# Substitutions in a minibinder against a Pseudomonas thioredoxin family protein

The target was a thioredoxin family protein from Pseudomonas, possibly a single domain of it. The site consisted mainly of two loops, one leading into a pair of cysteines and the other carrying valine and phenylalanine, with charged residues around them.

Target sequence: MPEMTILEDVQAARQQLQPVPRPRPCVVLLHVEHCPPCKQLHPEVERVARVTPDVDFFSFQAEGQDALCEELGVVGFPAQVFTDCQGNQNAVVGTNWTRINSALDKLLPEHLRLKPRSP

The starting design, an 83-residue minibinder: MSEEEKLIEKLKKIAKKYGLEYKIVFSPSGKIAIAADIEDFSKEELEEIIEVFRQLAKIGKLSSYEEMVLRHMEKRLKELESQ

Backbone model:
């Protein structure tokens, strides 16, 4: 069952955030402590993950991870880093589902074009 | 109260003034995060927020990451000033 995977440390987060080709697109939700919009968004992304089986979803608590956020160009929270199968990355900050869904939709068509025909 | 603490309180007052308490978030350590798209802030909001970030930078209390956030806000303000 596809679910959102909690990344436990910064090295695990960096591994999933590598801008490299991969067999499945992914979303990494970056959040911090004492962040009401993060607490609002997290369960909403969890629900989307359950109905989006072709995309891998991860969550990482990025408190104190300034270097990682600077490398990613993430300037606010919550943030979602979308990585397609070619390793192209895009970040969406905040809780605007029009913007979030637009980014997610771009992952799905790209993933479908790369998927081989099943026997 | 330290100069840093005074500046953080000033930023909290700015957040209350503009109804941004859910868009400017503070950690217990005083770290500042922006829970919004910077393009959504008004010119007036950016002017007041940027001034506090600049003062924090001047006293050496802005992290490298927060300096990046400041540069993004400054870029947006310049865009708004040219409209």
């Amino acid at each position: 069952m596809p679910e959102m995977t909690i990344l436990e440390d910064v090295q695990a987060a960096r591994q999933q955030l590598q801008p490299v080709p991969r067999p499945r697109p992914c979303v990494v939700l970056l959040h911090v402590e004492h962040c009401p919009p993060c607490k609002q968004l997290h369960p909403e992304v969890e629900r989307v993950a359950r109905v989006t089986p072709d995309v891998d979803f991860f969550s990482f608590q990025a408190e104190g991870q300034d270097a990682l956020c600077e490398e990613l160009g993430v300037v606010g929270f919550p943030a979602q880093v979308f990585t397609d199968c070619q390793g192209n990355q895009n970040a969406v900050v905040g809780t605007n589902w029009t913007r979030i869904n637009s980014a997610l939709d771009k992952l799905l068509p790209e993933h479908l074009r790369l998927k081989p025909r099943s026997p | 109260m330290s100069e840093e603490e005074k500046l953080i309180e000033k930023l909290k007052k700015i957040a209350k003034k503009y109804g941004l308490e859910y868009k400017i978030v503070f950690s217990p350590s005083g770290k500042i995060a922006i829970a919004a798209d910077i393009e959504d802030f008004s010119k007036e909001e950016l002017e007041e927020i940027i001034e506090v970030f600049r003062q924090l930078a001047k006293i050496g209390k802005l992290s490298s990451y927060e300096e990046m956030v400041l540069r993004h806000m400054e870029k947006r303000l310049k865009e708004l000033e040219s409209q």

All structures and binding effects described here were predicted by computation, not observed in experiments. Each mutant was made from and compared with the parent, meaning the best design up to that point.

## Y65H

Binder Y65, in helix 3, lay against target D66, C69, V74, V75 and F77 and hydrogen-bonded to the V74 backbone. With histidine there, the mutant scored level with the parent and was not kept. H65 held the hydrogen bond and the packing on D66 and C69, suggesting that a smaller aromatic ring could do the essential work.

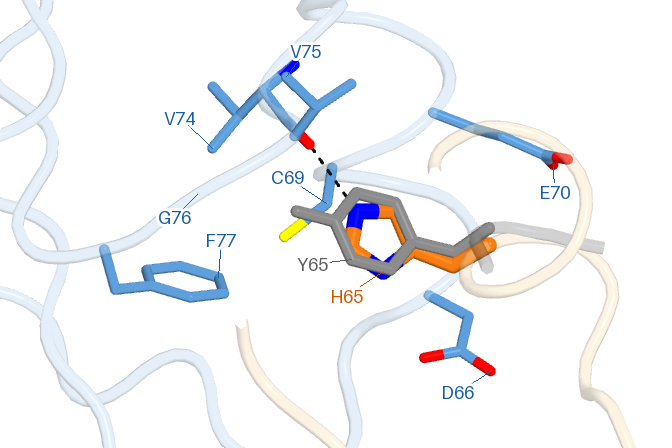
Y65H, with the old side chain in gray, the new one in orange, and target residues including D66, C69 and V74 in blue. Here and below, any dashes link polar atoms that lie close in one sampled model; the discussion ignores those that don't recur across predictions.

## M68K

Lysine replaced M68, a helix 3 residue that rested on target E70, G73 and V75. This mutant scored below the parent, and its position on the target was uncertain. Although E70 offered an opposite charge, the surface around V75 probably suited nonpolar methionine better.

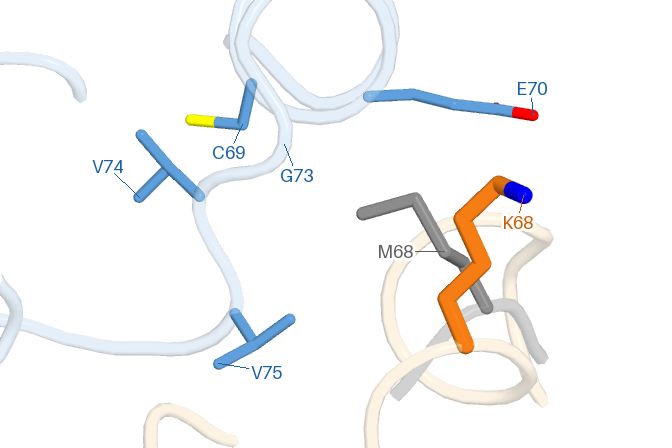
M68K beside target E70, G73 and V75.

## Y65R

Arginine took the place of the binder tyrosine that reached from target D66 to F77. The result scored below the parent, with no reliable binding geometry. A flexible, charged chain may have been a poor replacement for a ring lying against target C69.

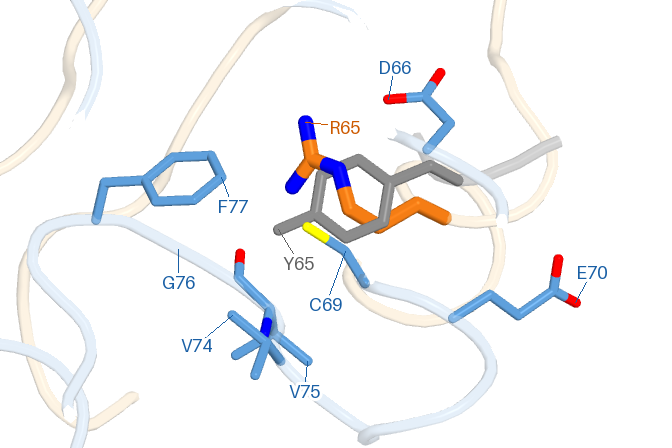
Y65R with target D66, C69, V74 and F77.

## Y65I

The same tyrosine, with its hydrogen bond to target V74, was changed to isoleucine. The mutant scored below the parent and could not be placed with confidence. Isoleucine is branched and its side chain cannot form hydrogen bonds, so hydrophobicity alone seemed insufficient here.

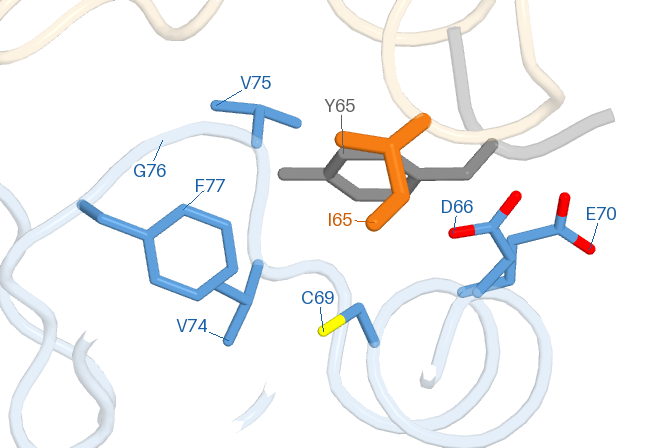
Y65I near target C69, V74 and V75.

## R71K

Binder R71, in helix 3, had no lasting contact with the target. Substituting lysine left the mutant about even with the parent, which was retained. K71 likewise found no steady partner, and a hydrogen bond from binder S63 to target D66 disappeared at no apparent cost.

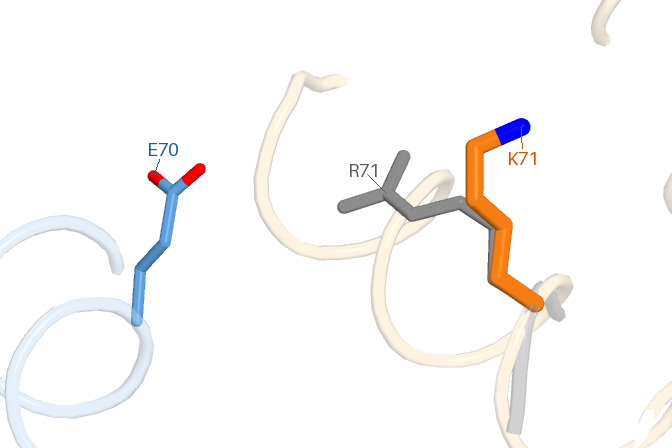
R71K and target E70.

## Y65K

Lysine was substituted for binder Y65, whose ring touched both acidic D66 and nonpolar residues on the target. It scored below the parent, and the modelled complex was unreliable. As with arginine, a positive charge near D66 apparently could not make up for the ring.

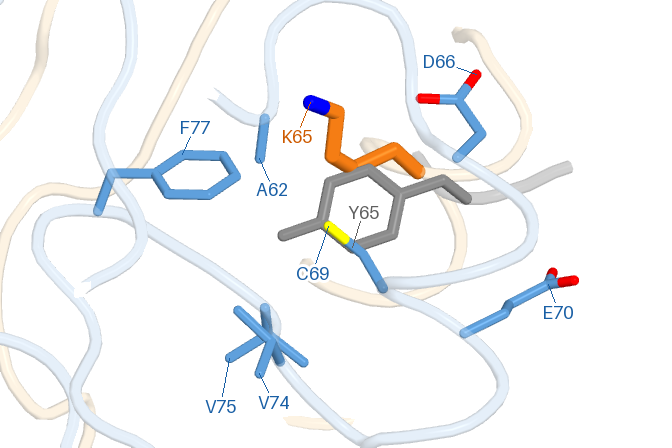
Y65K among target D66, C69, E70 and F77.

## I34Q

In binder strand 2, I34 made a backbone-to-backbone hydrogen bond with target F77. The glutamine mutant scored on a par with the parent and was not adopted. Q34 preserved that bond, which uses no side-chain atoms. Elsewhere, binder Y22 gained contact with target P37 and binder E39 formed a salt bridge with target R99, while binder S63 lost its bond to target D66.

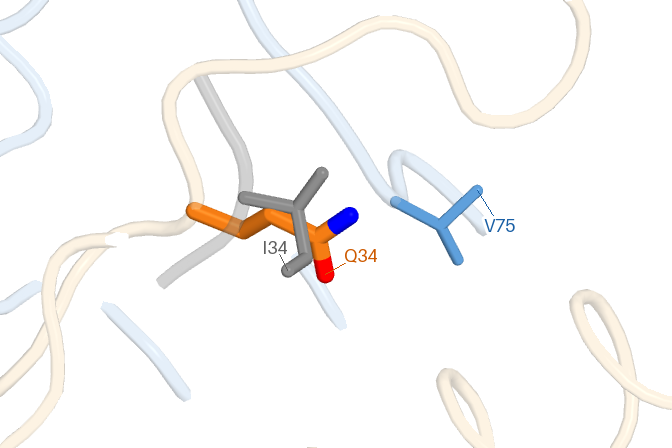
I34Q near target V75, with the old binder superimposed on the new pose.

## V25I

Binder V25, in strand 1, only grazed target H34, C35 and P36. Changing it to isoleucine gave a mutant that scored above the parent and became the new parent. I25 packed against target H34, probably because its extra carbon bridged a small gap. The gain came despite binder A33 easing away from target F77 and binder S63 losing its bond to target D66.

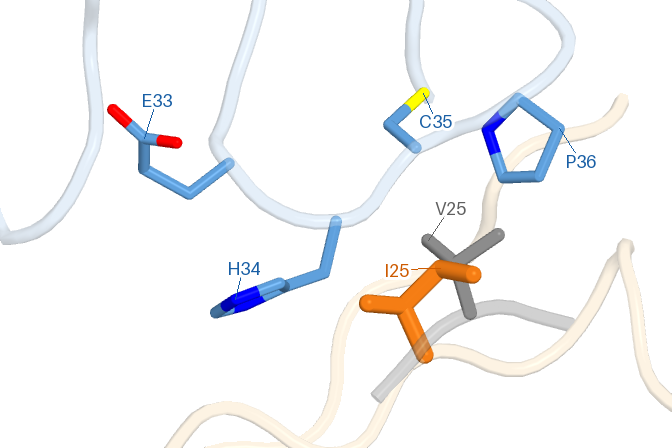
V25I beside target E33, H34, C35 and P36.

## V69I

The same valine-to-isoleucine substitution was made at V69, in helix 3, which already touched target V75. The mutant scored about the same as the parent, so valine stayed. I69 still met V75, but the added bulk found no new partner, and binder I25 lost its packing on target H34.

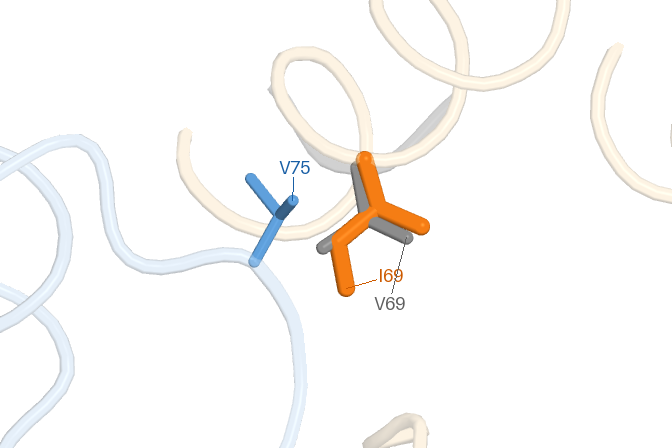
V69I and target V75.

## A36T

In this parent, the backbone of binder loop residue A36 hydrogen-bonded to that of target F77. Threonine scored level with alanine and was not carried forward. The bond persisted, suggesting room for a somewhat larger side chain but no benefit from this one.

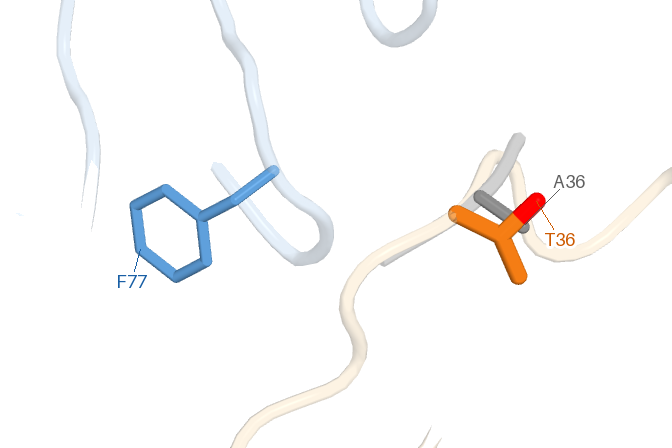
A36T next to target F77.

## D37E

Binder D37, a loop residue salt-bridged to target R99, was lengthened to glutamate. The mutant scored below the parent, and no dependable pose emerged. Since the charge was unchanged, the shorter reach of aspartate probably mattered, either for the salt bridge or for the shape of the loop.

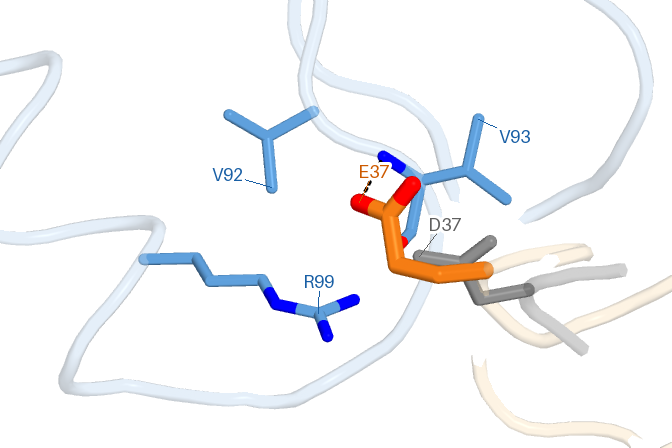
D37E with target V92, V93 and R99.

## I34V

Valine shortened binder I34, whose backbone paired with target F77. This substitution scored below the parent and left the binding arrangement in doubt. The backbone contact did not explain the loss, although the earlier tolerance of glutamine hinted that length mattered more than hydrophobicity.

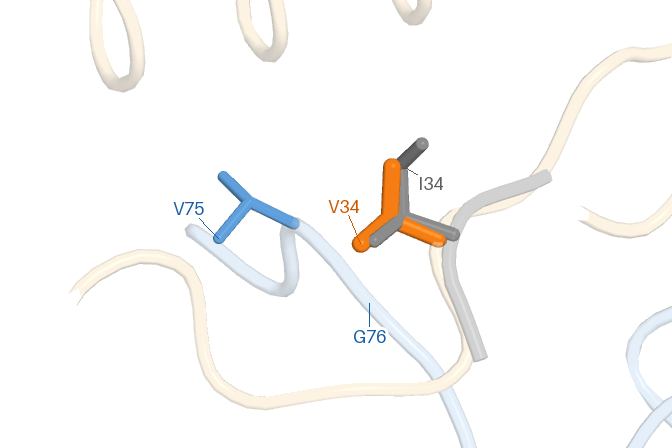
I34V near target V75 and G76.

## A35E

Binder loop residue A35, which sat against target P37, was replaced by glutamate. The mutant scored far below the parent, with no convincing placement on the target. A space suited to a methyl group probably could not accommodate a long side chain whose charge needs water or a partner.

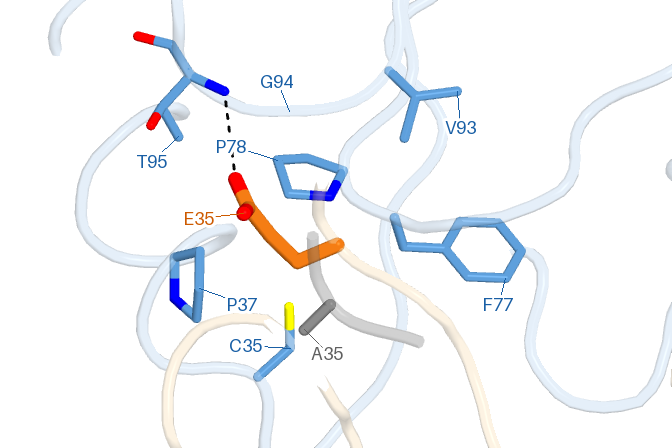
A35E among target C35, P37, F77 and V93.

## Y65N

In the current parent, binder Y65 contacted target D66, C69, E70 and V74 and still bonded to the V74 backbone. Asparagine there scored far below the parent, and the pose was uncertain. Its amide can donate a hydrogen bond, so the contrast with histidine again pointed to a need for an aromatic ring.

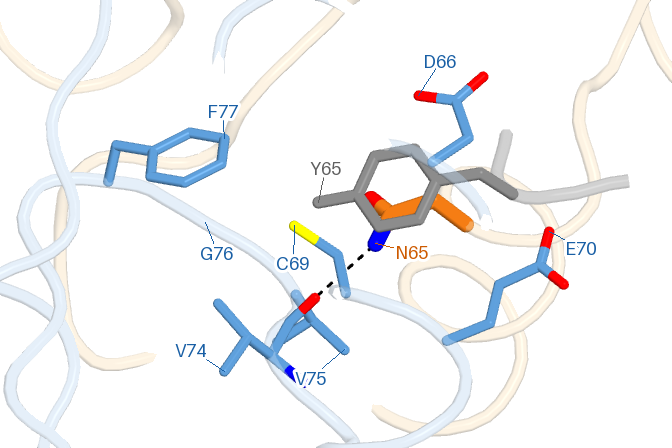
Y65N with target D66, C69, E70 and V74.

## H72M

Methionine replaced H72, one of the helix 3 residues covering target V75. The mutant scored far below the parent and yielded no trustworthy complex. The shape or polarity of histidine may have mattered, but its contact with V75 alone did not account for so large a loss.

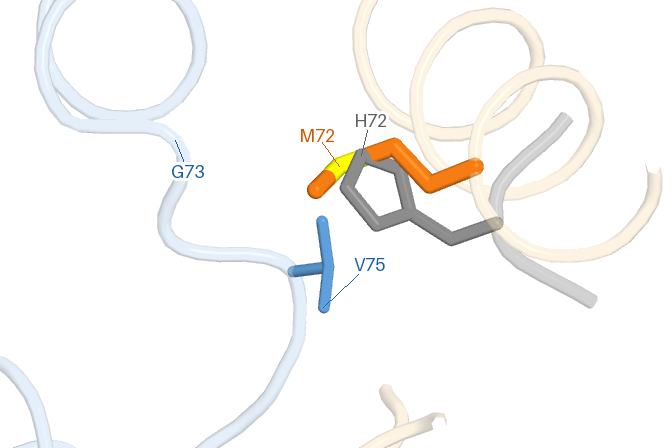
H72M beside target G73 and V75.

## I34D

Aspartate was introduced at binder I34, the strand 2 backbone partner of target F77. It scored far below the parent, without a well-defined binding mode. Aspartate is short, like valine, and its charge may have added a penalty for shedding water near target V75, a cost that neutral glutamine would largely avoid.

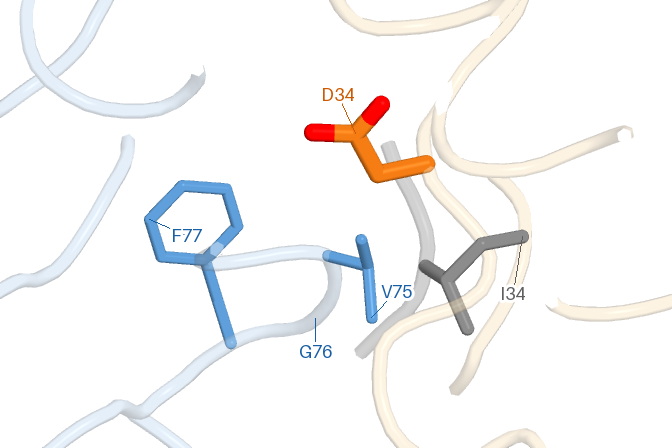
I34D near target V75, G76 and F77, with the mutant superimposed on the parent's pose.

## A33Y

Binder A33, in strand 2, made only glancing contact with target F77 in this parent. With tyrosine in its place, the mutant scored far above the parent and was kept. Y33 packed against target V32, E63 and F77 and hydrogen-bonded to the backbone of target G64. Nearby, binder P28 gained contact with target E33, and binder S29 bonded to target E63. The ring probably filled space that alanine had left empty, with the hydroxyl anchoring its far end.

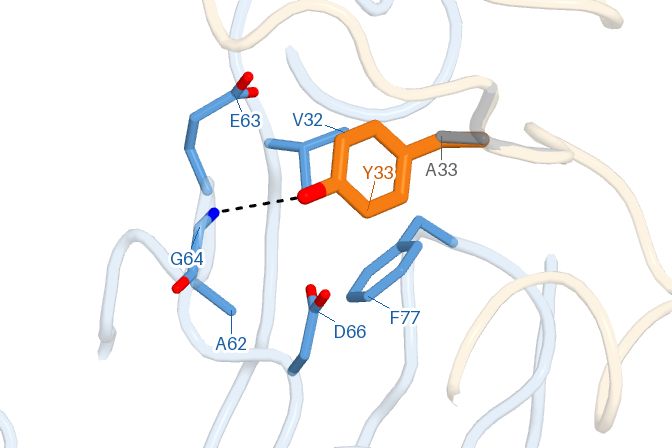
A33Y among target V32, E63, G64 and F77.

## The final design: V25I and A33Y

The best design carried V25I and A33Y and scored far above the starting design.

Final sequence: MSEEEKLIEKLKKIAKKYGLEYKIIFSPSGKIYIAADIEDFSKEELEEIIEVFRQLAKIGKLSSYEEMVLRHMEKRLKELESQ

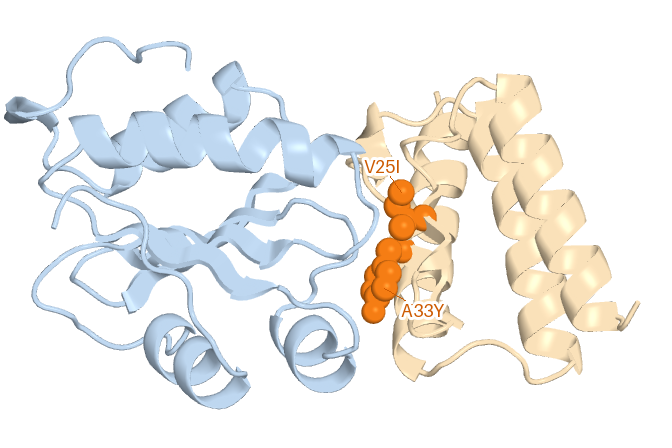
The final complex, with the target in pale blue, the binder in pale orange, and the V25I and A33Y side chains as orange spheres.

## What the target wanted from a binder

The predictions favored a binder that paired its backbone with target F77 through positions 34 and 36, and covered target V75 with I38, M68, V69 and H72. They also favored aromatic side chains able to hydrogen-bond to the target backbone: tyrosine at binder position 33, and tyrosine or histidine at 65. Isoleucine at 25 supplied packing against target H34 and C35. Both gains came from enlarging a residue that had scarcely reached the target.

Around this core, the modelled interface matched binder D37 and D40 with target R99, and binder K31 with target D66. Binder S27 and S29 hydrogen-bonded to target E63, and binder S64 to target E70.

The predictions disfavored replacing the binder's small A35 with glutamate, M68 with lysine or H72 with methionine, as well as every nonaromatic residue tried at 65. Position 34 tolerated isoleucine or glutamine but not the shorter valine or aspartate, and position 37 preferred aspartate even to the similarly charged glutamate.